Client: The target is a luciferase-like domain-containing protein from Nonomuraea.

Target sequence: MLQLAAERACGAHPLGMPVKHTHRARSLLGPQALLAVTQLVVLDSSRARAAELARAYAAAALPNRLALLRDLGFDDATSLSDRPVDALVATGGPEDIARRVELHLDAGADHVSLHVLTATPDEPPLRQWHELAAQLL

Starting binder: MSKRFDLDEEEAKELLRKRFSDEEDIEFLAKLMVDGVKLRNGEYEDVDGIALNFYSEAESPEEFLDNYSNFLGIVVRRKKR

Consultant: Every structure and binding outcome discussed here is a computational prediction, not a measurement.

Client: What does F28Y do in the binder's second helix?

Consultant: The modelled interface deteriorates. F28 rests against the target's W129, H130 and A133, whereas tyrosine keeps H130 but trades the others for L126. The added hydroxyl probably suits this largely nonpolar patch poorly.

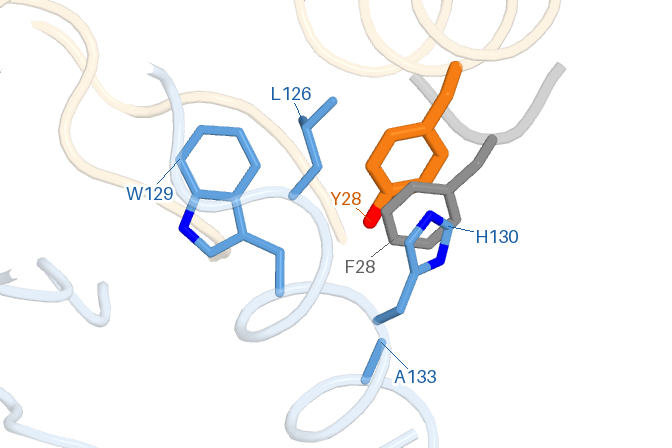
F28Y near target L126, W129, H130 and A133, with the old side chain gray, the new one orange and target residues blue. Dashes in these pictures mark polar contacts in a single prediction; some don't hold up in repeat predictions, and the text doesn't count them.

Client: And G73W, in the binder's second strand?

Consultant: Predicted binding is about the same, so the starting design remains the current lead. Glycine only grazes the target's L114, H115 and W129. The binder shifts, and tryptophan merely brushes S113, L114 and W129, adding bulk without real packing.

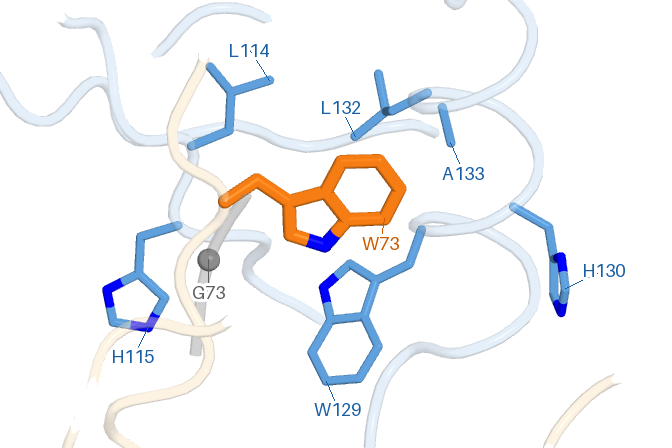
G73W with target L114, H115, W129, H130, L132 and A133.

Client: What about G73Y?

Consultant: The modelled interface is no better or worse. Tyrosine packs against target L114, W129 and L132 and hydrogen-bonds to the backbone of W129 and H130. But the binder moves: Y73 takes over I74's backbone bond to target L114, while binder I74 and V76 lose packing on W129 and V101, respectively. Gains and losses seem to cancel.

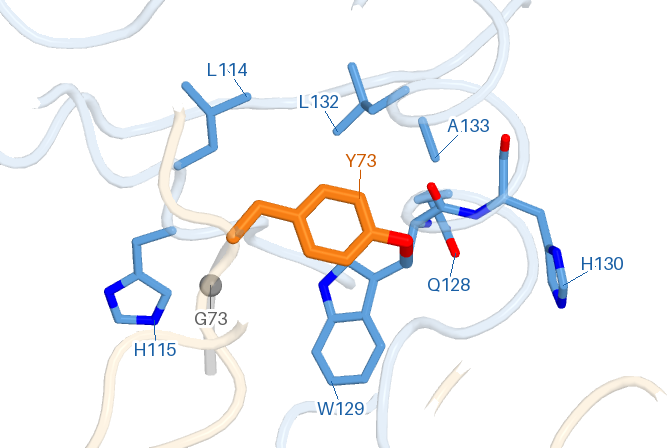
G73Y among target L114, H115, W129, L132 and nearby residues.

Client: How does F20H+F28L fare?

Consultant: It leaves predicted binding essentially unchanged. In a binder loop, F20 lies against target P124 and L126, while histidine only skims L126. L28 keeps W129 and H130 but loses A133, and the shifted binder's I50 leaves target L137. These losses don't explain the even result.

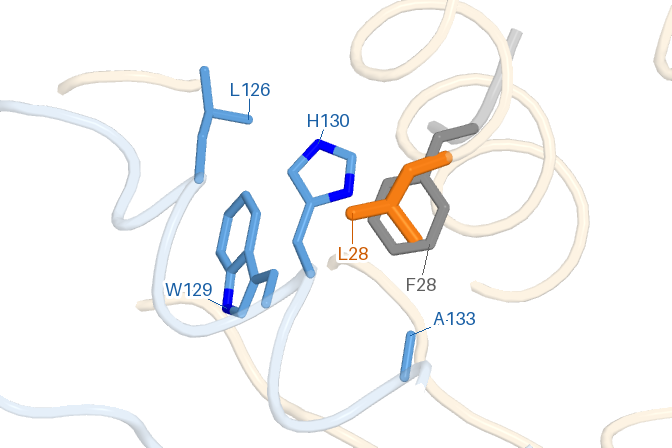
F28L with target L126, W129, H130 and A133.

Client: What happens with D25M, in the second helix?

Consultant: It is predicted to weaken binding. Aspartate touches target L126 and hydrogen-bonds to H130. Methionine retains only the L126 contact, which suggests that the polar bond matters.

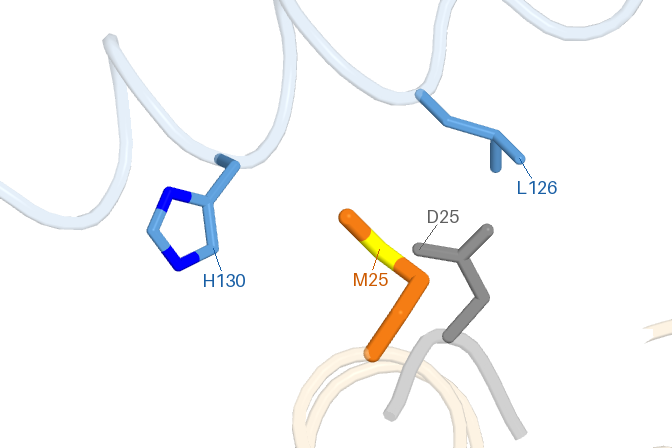
D25M beside target L126 and H130.

Client: And R77I, in the second strand?

Consultant: The modelled interface holds level. Arginine hardly reaches the target's D110 and H111. Isoleucine settles against H111, and binder I74 gains packing on target L114, but neither brings a clear benefit.

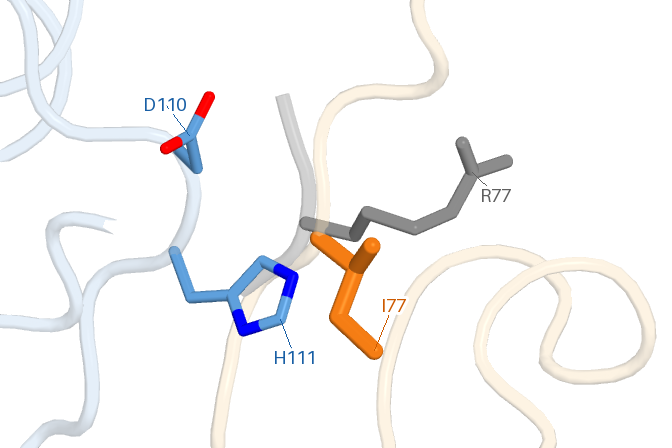
R77I beside target D110 and H111.

Client: What does the loop replacement Y44Q do?

Consultant: This variant is predicted to weaken binding. Tyrosine leans on target L34 and H111, whereas glutamine finds no lasting contact and the binder shifts. The ring may help steady this arrangement.

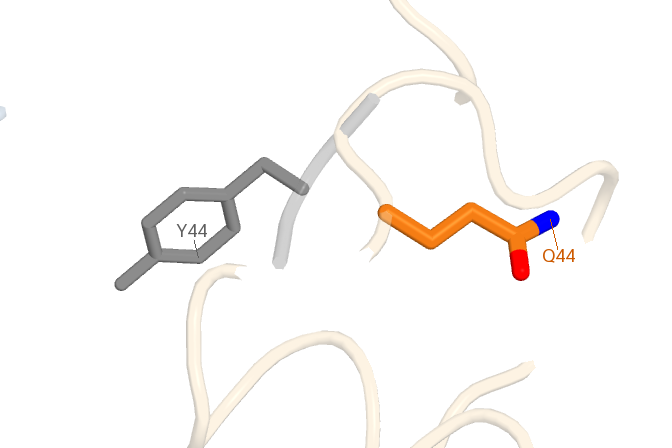
Y44Q, with the old binder laid onto the new pose and no target residue near enough to draw.

Client: And Y44K?

Consultant: The modelled interface deteriorates. Lysine also gives up target L34 and H111, and as the binder moves, its F28 loses target A133. Neither flexible polar side chain seems to substitute for the ring.

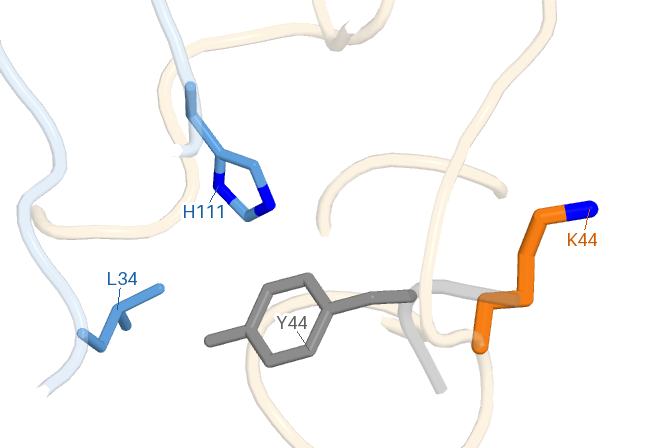
Y44K with target L34 and H111.

Client: How about F71Y, in the loop before the second strand?

Consultant: Predicted binding hardly changes. Phenylalanine contacts target L15 and H115, and tyrosine keeps only H115 in a shifted pose. The L15 contact appears dispensable.

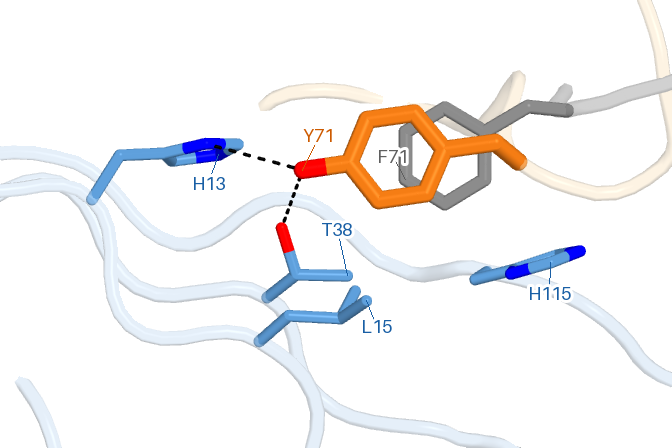
F71Y with target H13, L15, T38 and H115.

Client: What comes of F20T+F28Y?

Consultant: The pair is predicted to weaken binding, and its placement is too uncertain to read contacts from. Both replacements alter rings that covered the target, F20 at P124 and L126, and F28 at W129, H130 and A133. F28Y is unfavorable alone, but threonine's share is unknown.

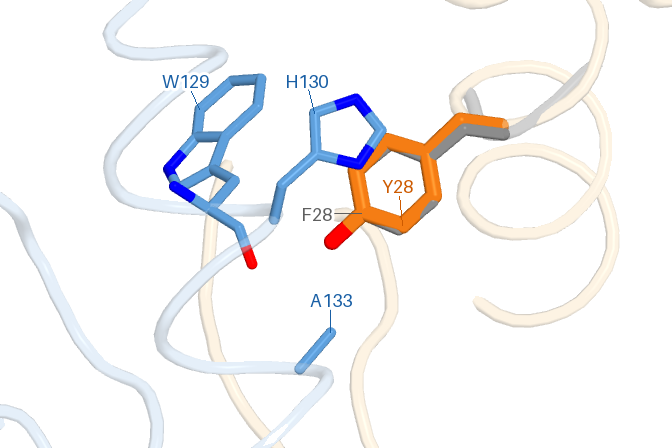
F28Y near target W129, H130 and A133, with the variant laid onto the earlier design's pose.

Client: And L29E, in the second helix?

Consultant: The modelled interface deteriorates sharply, leaving no reliable binding arrangement. Leucine nestles against target L126 and W129. Burying a charged carboxylate against those nonpolar side chains would probably be costly.

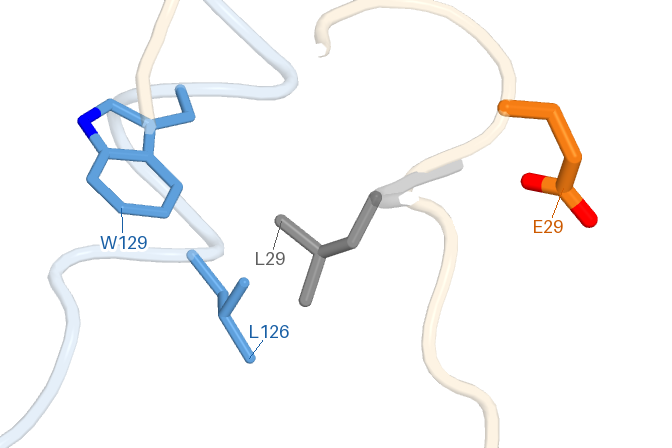
L29E near target L126 and W129, with the variant laid onto the earlier design's pose.

Client: What does D25W do?

Consultant: It is predicted to weaken binding. Tryptophan touches both target L126 and H130 but lacks aspartate's hydrogen bond to H130. As with methionine, nonpolar contact apparently cannot make up for it.

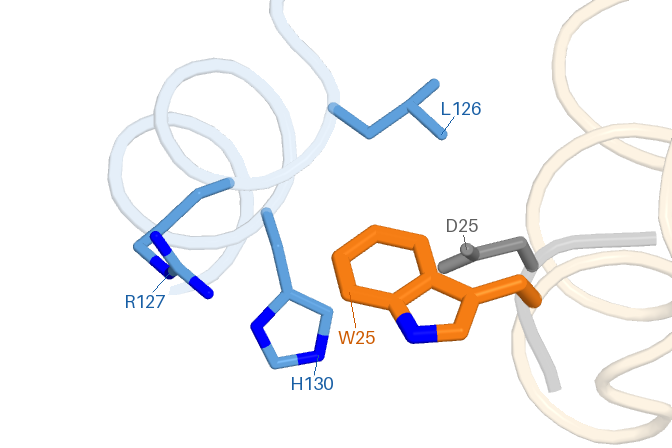
D25W with target L126, R127 and H130.

Client: And D25W+G73Y?

Consultant: Together they make the modelled interface deteriorate. W25 contacts target L126, R127 and H130, again without the hydrogen bond, and Y73 only brushes S113, L114 and W129. The shifted binder gains a backbone hydrogen bond between its N70 and target H115. The single variants point to D25W as the likelier liability.

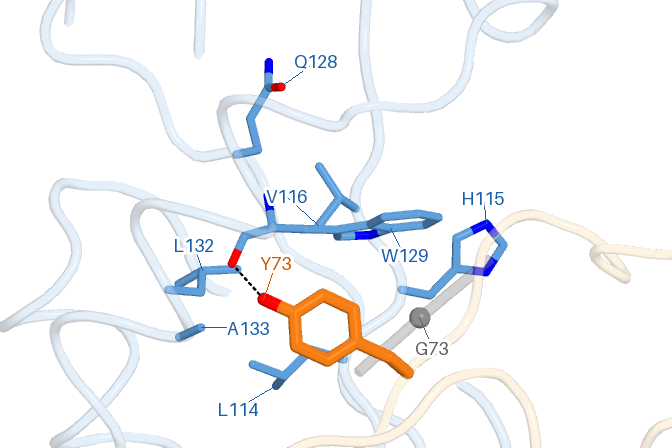
G73Y among target L114, H115, V116, W129 and nearby residues.

Client: What about R77Y?

Consultant: The modelled interface improves, and this variant becomes the current lead. Where arginine only grazed target D110 and H111, tyrosine packs against H111. Isoleucine reached H111 without benefit, so a flat aromatic ring may suit the histidine better.

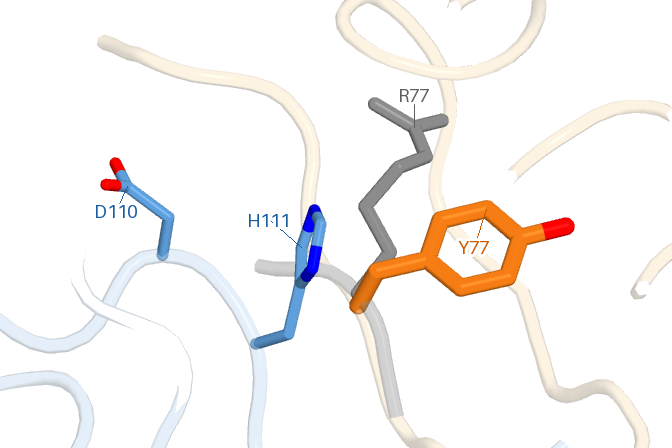
R77Y beside target D110 and H111.

Client: How does V47K+L72R, both in loops, do on that background?

Consultant: The pair is predicted to strengthen binding, and both replacements join the current lead. Binder position 47 has no lasting target contact before or after. L72 packs against target H115 and makes a backbone hydrogen bond to it, while R72 bonds backbone to backbone with V116. That may extend the strand pairing, but neither replacement can be credited alone.

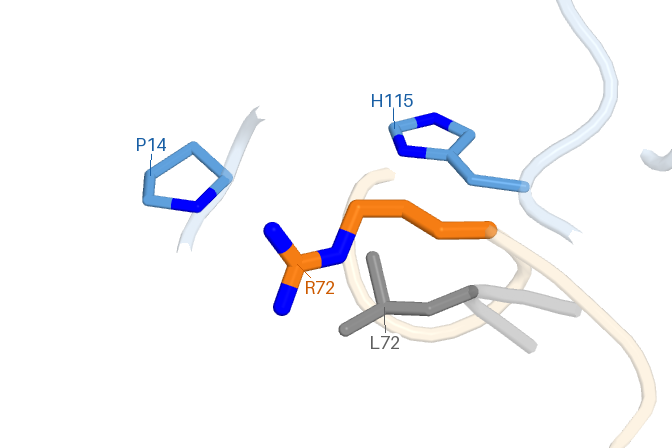
L72R with target P14 and H115.

Client: And F71L?

Consultant: The modelled interface improves, so the current lead takes on F71L. By now F71 sits against target P124 and W129, and leucine keeps only P124. A smaller side chain might let the loop settle more easily, though the contacts don't explain the gain.

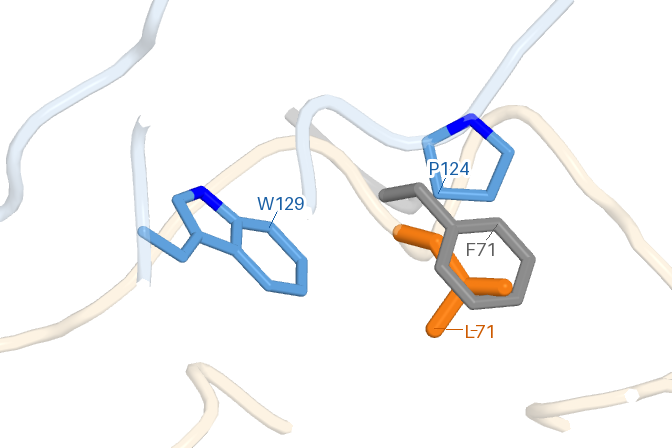
F71L with target P124 and W129.

Client: What does L65V do in the binder's third helix?

Consultant: It is predicted to weaken binding and is not kept. Neither side chain holds a target contact, but the binder shifts. Its N53 loses a hydrogen bond to target S113, L71 leaves P124 and I74 leaves L132, although V76 gains L136. Shorter, branched valine is less suited to helices and may disturb the binder's own packing.

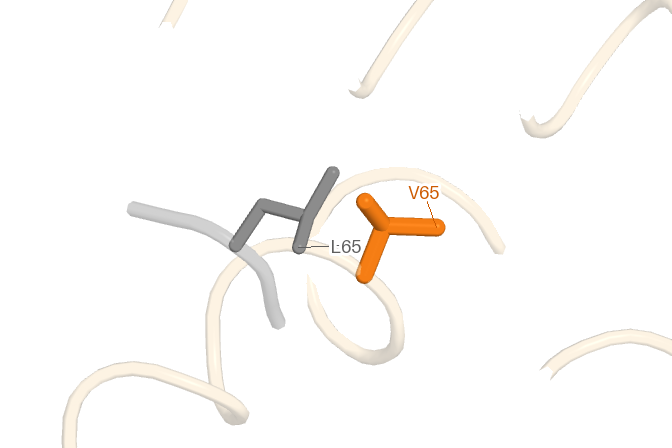
L65V, with no target residue near enough to draw.

Client: Which design comes out best overall?

Consultant: The one carrying V47K+F71L+L72R+R77Y. It is predicted to bind far more strongly than the starting design, with a confidently modelled interface.

Its sequence: MSKRFDLDEEEAKELLRKRFSDEEDIEFLAKLMVDGVKLRNGEYEDKDGIALNFYSEAESPEEFLDNYSNLRGIVVYRKKR

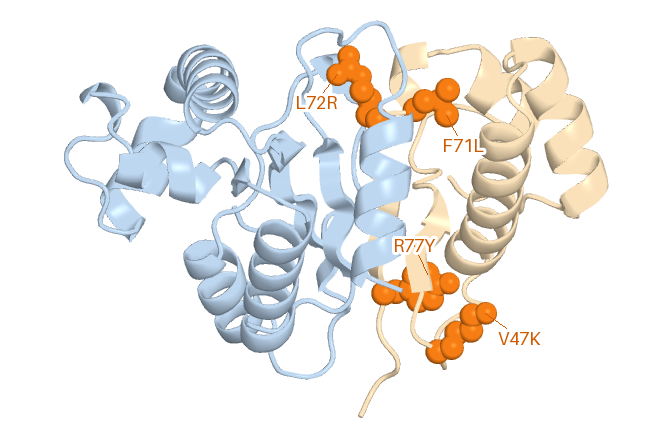
The whole final complex, with the target pale blue, the binder pale orange and side chains that differ from the start as orange spheres.

Client: So what does this target want from a binder?

Consultant: The predictions favor a strand paired with the target's own, with backbone bonds from binder I74 to target L114 and from V76 to V112. Nonpolar side chains at binder positions 74 to 76 cover the neighboring surface, and tyrosine at 77 meets target H111. They also favor hydrophobic cover for the target's helix around L126, W129 and A133, supplied by binder F28, L29, I50 and L52, with F20 and L71 against target P124.

Polar contacts complete the modelled interface. Binder D25 bonds to target H130 and is worth keeping; N53 to S113, Y55 to R8 and a salt bridge from K80 to D110 are present but not separately tested. Binder K47 and R72 are supported only as a pair.

Above all, the predictions argue against an acidic side chain at binder position 29. They also disfavor tyrosine at 28, large nonpolar residues at 25, valine at 65, and glutamine or lysine at 44, although Y44 is not among the final design's contacts. Aromatic bulk at 73 brings no predicted gain.